Engineer: The target is a cupin type-2 domain-containing protein, with this sequence: MTVVTPDRMIVEEGSAENPCGPNQTLWISEAGGLTQFGAFIEILPAGSRSSIKHWHSAEDEMVFVLEGQITLVEGDTETLLKPGYAATFRAGDPTGHFLENRGEAATRCLVVGSRAPVDKITYPDHDRVCHRDRSLPSDIWTDGAGNPASSPYG

The starting design is a 66-residue minibinder: MTSEEELKELLEILESLFEQLKQAIKNGNYDVPHHTSGRPPSAKSIIKEMIKTLKKIIEIIEKMAQ

Predicted structure:
Amino acid sequence: MTVVTPDRMIVEEGSAENPCGPNQTLWISEAGGLTQFGAFIEILPAGSRSSIKHWHSAEDEMVFVLEGQITLVEGDTETLLKPGYAATFRAGDPTGHFLENRGEAATRCLVVGSRAPVDKITYPDHDRVCHRDRSLPSDIWTDGAGNPASSPYG
Amino acid sequence: MTSEEELKELLEILESLFEQLKQAIKNGNYDVPHHTSGRPPSAKSIIKEMIKTLKKIIEIIEKMAQ
Repeated sequence: MTVVTPDRMIVEEGSAENPCGPNQTLWISEAGGLTQFGAFIEILPAGSRSSIKHWHSAEDEMVFVLEGQITLVEGDTETLLKPGYAATFRAGDPTGHFLENRGEAATRCLVVGSRAPVDKITYPDHDRVCHRDRSLPSDIWTDGAGNPASSPYG
Repeated sequence: MTSEEELKELLEILESLFEQLKQAIKNGNYDVPHHTSGRPPSAKSIIKEMIKTLKKIIEIIEKMAQ
């Protein structure tokens, strides 16, 4: 259990209908039986995004670039991240963020996120809030006023 | 590592995956969602890994039977 080799990572391919484009996720945390945070390698082809712009009320997130170059968008700023660079996003910081591969080659990033029992994920450009309670089977979506709404991911 | 030690480790991995599978099913997390941030692997992805683990176990059992 303590050593997770590449062939033991749990592989997930992103949905073809993903508005952020294709991706591949190589799960390390669950392959090792970890429960308190998620950790995975995210592979983003050219043109793909990590997510829709968002921020977390209760979960810290870190991204560490392993290979390739990727653009960090946070608020109104854009920063090119290179191998060895890290981006950190503190829980409760309302600056929405996402990563986008604007290059021609795939990127590989180590992504780590804490797992709070309850979290709100705000999507400022979509007027959407994801209400996550990890004891429940699914997320609950609302607009910013708290009215029921659909996921911005479709 | 001996075959017996490797088999024990693989059985522990399989047990952990089975507990995760039960949780994924309880949570309705059957297949990959549009985004994976903050969500654990889907039941389908866990089952695929269990199949790989079982195949490794078969190989070890065959070697031990020789």

Where do they meet?

Analyst: The binder's first helix lies against target Met1, Arg8 and Glu30, and its second against Asp7, Ile10 and Glu12. The loop between them reaches target Glu17, Trp27, Arg132, Arg134 and Tyr153. All structures here are computed models, and the binding outcomes are predictions drawn from them. Each step edits the binder and is compared with the reference, the best design so far.

Engineer: What comes of serine 37 to threonine with proline 41 to lysine?

Analyst: A large predicted loss. In the reference loop, the Ser37 backbone hydrogen-bonds to target Arg132, and Pro41 rests against target Ile10, Trp27 and Glu30. A flexible, charged lysine may suit that partly greasy patch poorly, but the variant cannot be placed reliably, so its contacts are unknown.

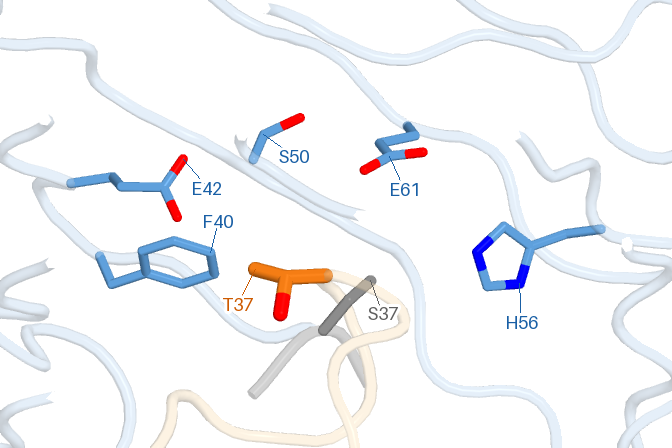
Serine 37 to threonine near target Phe40, His56 and Glu61, with the old side chain gray, the new one orange and target residues blue. Throughout, dashed lines are the polar contacts of just the one model drawn; some don't hold up in repeat predictions, and the text doesn't count them.

Engineer: And glutamate 12 to phenylalanine with serine 45 to isoleucine?

Analyst: That is expected to be a weaker binder. The binder's own Glu12 only grazes target Met1, whereas Ser45, on the second helix, touches and hydrogen-bonds to target Glu12. Isoleucine has no hydroxyl for that bond, though the variant's position is too uncertain to confirm a cause.

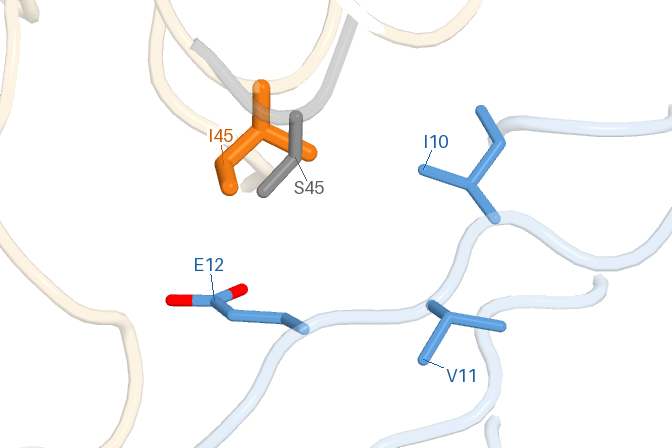
Serine 45 to isoleucine beside target Ile10, Val11 and Glu12.

Engineer: How about glutamine 20 to tyrosine and asparagine 27 to serine?

Analyst: The predicted loss is large, with no dependable placement. Both sit on the first helix, where Asn27 hardly reaches the target but Gln20 lies against target Glu30 and hydrogen-bonds to its backbone. A rigid ring may be unable to copy that amide's reach.

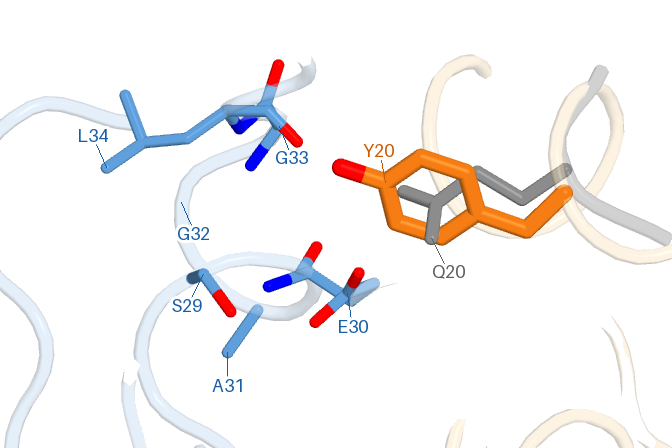
Glutamine 20 to tyrosine, overlaid on the reference pose, near target Glu30 and Leu34.

Engineer: Next, histidine 34 to methionine with proline 41 to methionine?

Analyst: This is expected to be a much weaker binder, and its arrangement is unresolved. Binder His34 leans on target Glu17 and Tyr153 in the reference. Methionine keeps position 41 nonpolar, but both edits trade a compact ring for a flexible chain, which may loosen the loop.

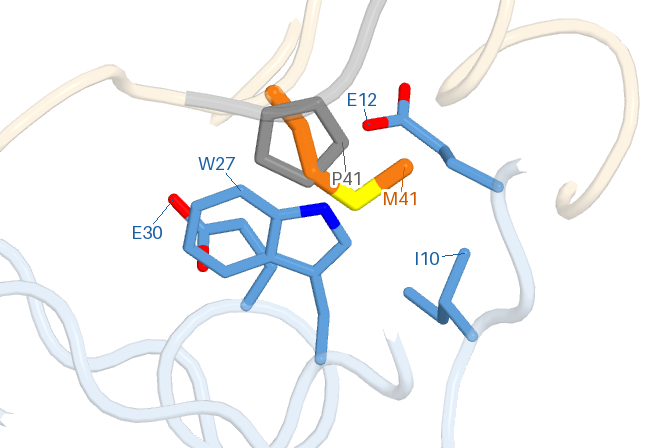
Proline 41 to methionine among target Ile10, Glu12, Trp27 and Glu30.

Engineer: What about isoleucine 13 to tryptophan and serine 45 to histidine?

Analyst: They bring a predicted loss. Binder Ile13, on the first helix, fits against target Met1 and Arg8, and Ser45 is already in contact with target Glu12. Larger rings could crowd either spot, but no trustworthy model shows where they go.

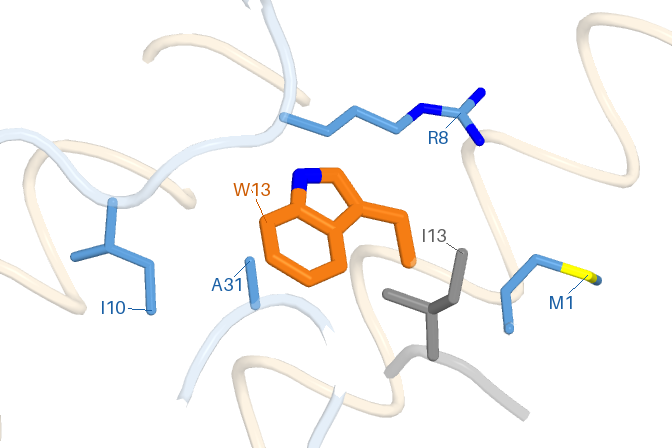
Isoleucine 13 to tryptophan near target Met1, Arg8 and Ile10.

Engineer: Take asparagine 27 to leucine with proline 41 to glutamate.

Analyst: The result is a large predicted loss, without a settled pose. Binder Asn27 merely brushes target Arg134, Leu136 and Pro137. Glutamate at 41 gives up the proline ring and could bring a negative charge close to target Glu30.

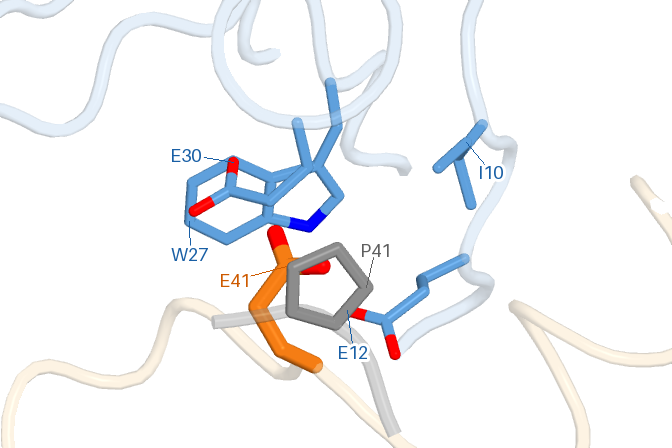
Proline 41 to glutamate, overlaid on the reference pose, near target Ile10, Trp27 and Glu30.

Engineer: And glutamate 9 to lysine with serine 42 to tyrosine?

Analyst: Expect a much weaker binder. Binder Glu9 scarcely meets target Met1, but Ser42, in the loop, hydrogen-bonds to target Glu12 through both backbone and side chain. Tyrosine holds its hydroxyl much farther out and probably cannot repeat that grip, although its contacts remain undetermined.

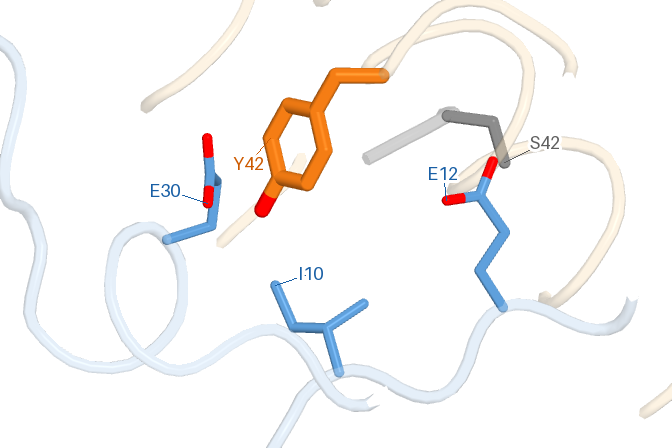
Serine 42 to tyrosine beside target Ile10, Glu12 and Glu30.

Engineer: What follows from leucine 17 to isoleucine and lysine 52 to leucine?

Analyst: A large loss is predicted, with the docking uncertain. Binder Leu17 just skims target Ile10. Lys52, on the second helix, hydrogen-bonds to the backbone of target Asp7, which a leucine side chain cannot do. The branching change at 17 might also disturb the first helix.

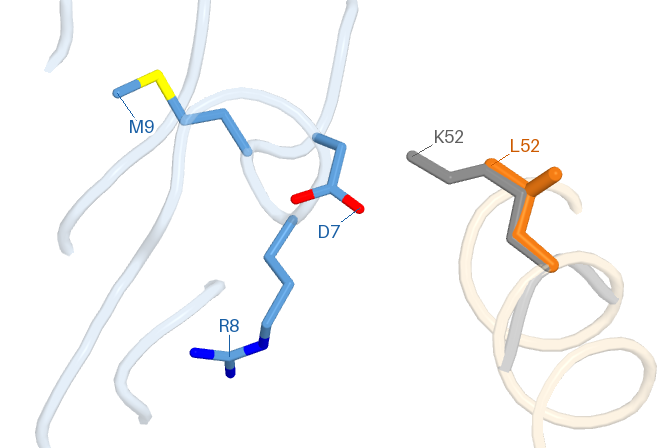
Lysine 52 to leucine, overlaid on the reference pose, near target Asp7, Arg8 and Met9.

Engineer: How does histidine 35 to asparagine fare with proline 41 to tyrosine?

Analyst: The pair is expected to be a far weaker binder, with no clear placement. Binder His35 rests on target Tyr153, and asparagine offers less surface. Lysine, methionine, glutamate and tyrosine at 41 all accompany large predicted losses, suggesting that proline's shape and stiffness matter, though none is tested alone.

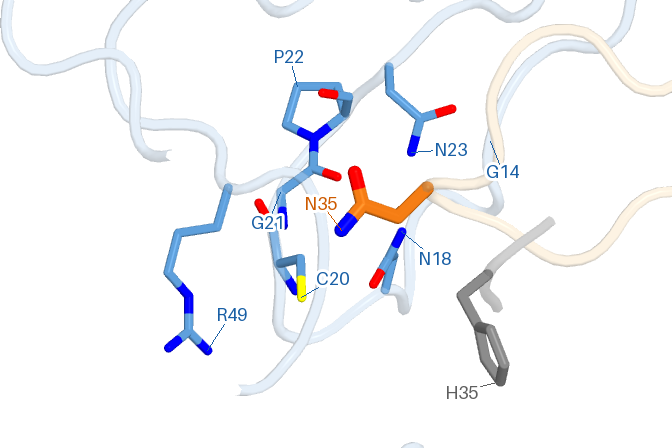
Histidine 35 to asparagine, overlaid on the reference pose, near target Gly14, Asn18 and Cys20.

Engineer: What about serine 37 to valine with isoleucine 58 to valine?

Analyst: That gives a predicted gain and becomes the reference. Ser37 had a backbone hydrogen bond to target Arg132. Val37 instead bonds its backbone to target Arg115 and nestles among Trp27, Gly38, Ala39, Phe40, Val111 and Val112, a largely nonpolar pocket suited to its methyl groups. Position 58, on the second helix, has no lasting target contact before or after, so Val37 is the likelier contributor, though the edits are not separated.

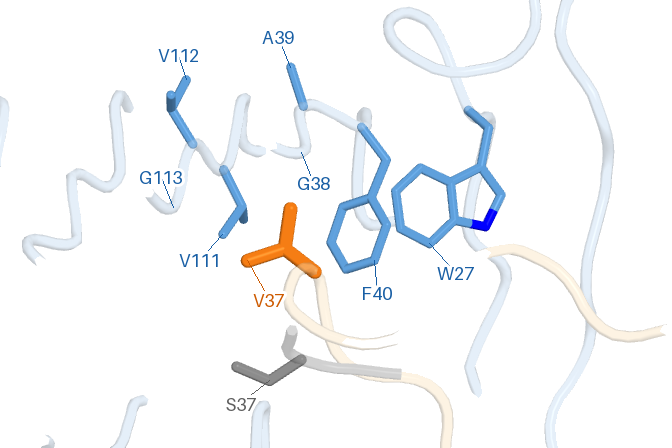
Serine 37 to valine among target Trp27, Phe40, Val111 and Val112.

Engineer: Then glycine 38 to serine and arginine 39 to lysine?

Analyst: This is expected to be a stronger binder, and both edits carry forward. Binder Ser38 keeps glycine's backbone hydrogen bond to target Arg134 and adds a side-chain bond to Arg132. Binder Arg39 sat close to that same positive Arg132, while Lys39 only brushes it. The added bond, eased repulsion or both could be responsible.

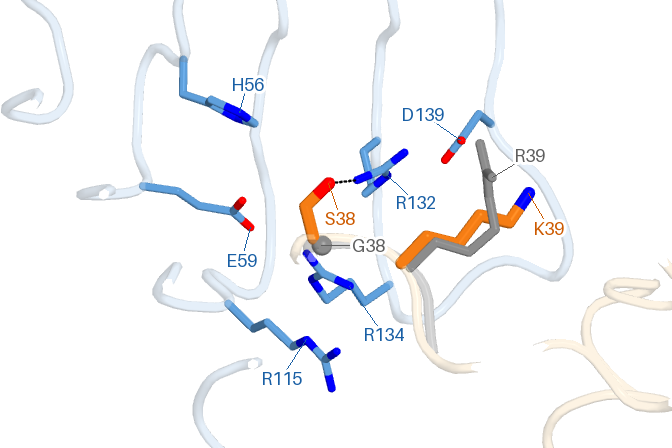
Glycine 38 to serine and arginine 39 to lysine near target Arg115, Arg132, Arg134 and Asp139.

Engineer: And proline 33 to alanine with serine 45 to threonine?

Analyst: The outcome is a predicted loss. In this reference, the backbone of loop residue Pro33 hydrogen-bonds to target Ser15 and Asn18, and Ala33 keeps only the Asn18 link. Thr45 preserves serine's contacts with target Glu12. Binder Ser38 gains bonds, but Val37 leaves target Trp27 and Pro41 leaves target Ile10, so the loop may be seated less well.

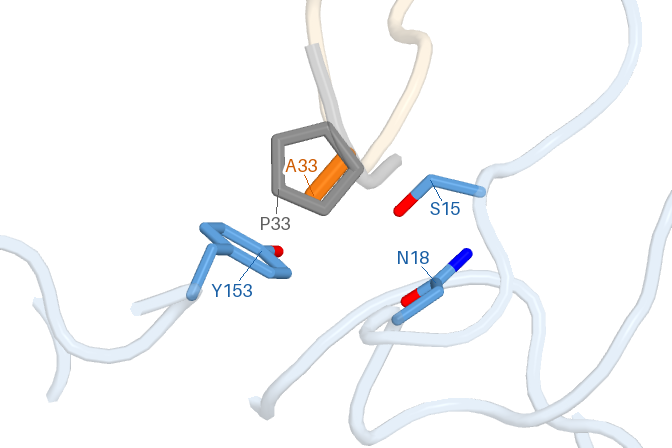
Proline 33 to alanine near target Ser15, Asn18 and Tyr153.

Engineer: What happens with proline 33 to glutamate and valine 37 to glycine?

Analyst: They are expected to make a weaker binder. Glu33 loses proline's backbone bonds and only grazes target Ser15. Gly37 has no side chain to fill valine's pocket and scarcely reaches target Trp27 and Phe40. Binder His34 also shifts from target Asn18 and Cys20 to Ser15. Lost packing and a floppier loop are both plausible causes.

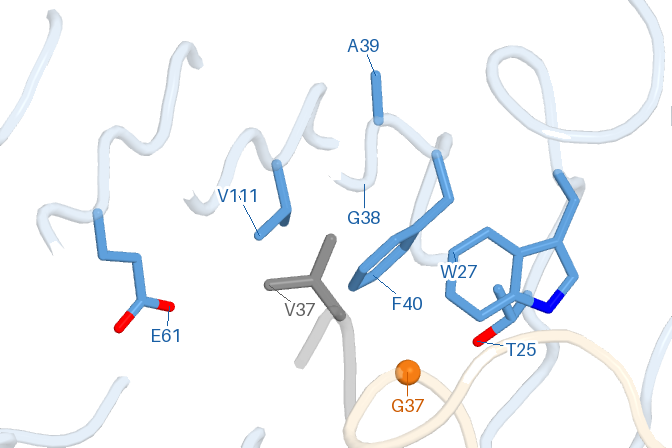
Valine 37 to glycine near target Thr25, Trp27, Phe40 and Val111.

Engineer: How about serine 38 to threonine with serine 45 to alanine?

Analyst: A loss is predicted. Thr38 retains the bonds to target Arg132 and Arg134 and adds contact with His56 and Glu59. Ala45 still touches target Glu12 but cannot hydrogen-bond through its side chain. Binder His35 also slips off target Glu13, and Val37 off Trp27. The missing hydroxyl or a nudged loop could explain it.

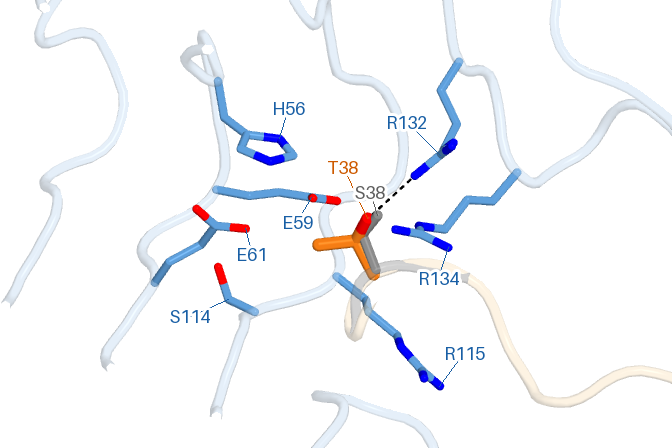
Serine 38 to threonine near target His56, Glu59, Arg132 and Arg134.

Engineer: And serine 38 to glutamine with serine 45 to tyrosine?

Analyst: Here the variant is expected to be a weaker binder. Gln38 reaches target His56 and Glu59 and makes backbone bonds to Arg115 and Arg134, but drops the Arg132 bond. Tyr45 spreads along target Val11 to Glu13, swapping the Glu12 hydrogen bond for one to the Glu13 backbone. Every replacement of Ser45 accompanies a predicted loss, even threonine with the bond intact, so that bond alone cannot explain the pattern.

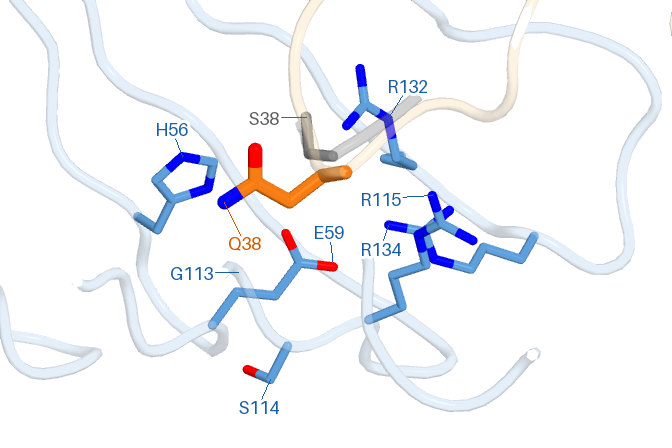
Serine 38 to glutamine near target His56, Glu59, Arg115 and Arg132.

Engineer: What of proline 40 to glycine with glutamate 49 to glutamine?

Analyst: They yield a predicted gain and form the new reference. Pro40 lay against target Arg115, which Gly40 hardly touches. On the second helix, Gln49 keeps glutamate's contact with target Ile10, adds Arg8 and hydrogen-bonds to the Asp7 backbone. Its neutral amide can donate a bond where a carboxylate cannot, and glycine may let the loop resettle. The pose shifts: binder Val32 and His35 gain contacts, while Pro33 loses its backbone bonds and Gln20 its bond to target Glu30. Neither edit can take sole credit.

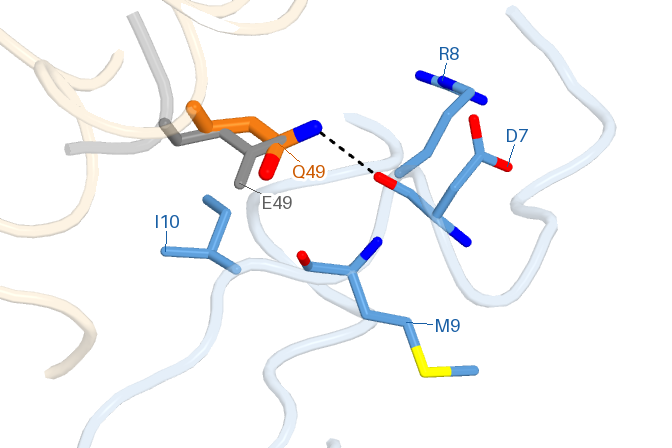
Glutamate 49 to glutamine beside target Asp7, Arg8 and Ile10.

Engineer: Which design comes out best overall?

Analyst: This latest reference, with Val37, Ser38, Lys39, Gly40, Gln49 and Val58: MTSEEELKELLEILESLFEQLKQAIKNGNYDVPHHTVSKGPSAKSIIKQMIKTLKKIVEIIEKMAQ

It is expected to be a much stronger binder than the start, and its modelled interface is confident.

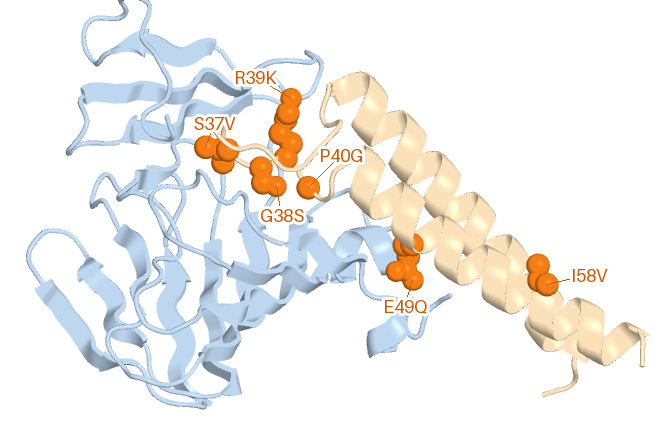
The final complex, with the target pale blue, the binder pale orange and side chains that differ from the start as orange spheres.

Engineer: So what does this target want from a binder?

Analyst: The predictions favor compact Pro41 against target Ile10, Trp27 and Glu30, with small hydroxyl side chains at 42 and 45 bonding to target Glu12. Around target Asp7 they favor donors: Gln49 to its backbone and Lys56 in a salt bridge. On the first helix, nonpolar Ile13 covers target Met1 and Arg8, while the Gln20 amide ends up bonding to the Leu34 backbone.

In the loop, they favor a small hydrophobic residue at 37, then serine, lysine and glycine near target Arg132. The exact partners there are less certain, since Val37 finishes against target Trp141 and Tyr153, away from its earlier pocket. The predictions lean against replacing Pro33 or Pro41, enlarging positions 38, 42 or 45, and stripping the side chain from 37, with the caveat that all of this evidence comes from paired edits.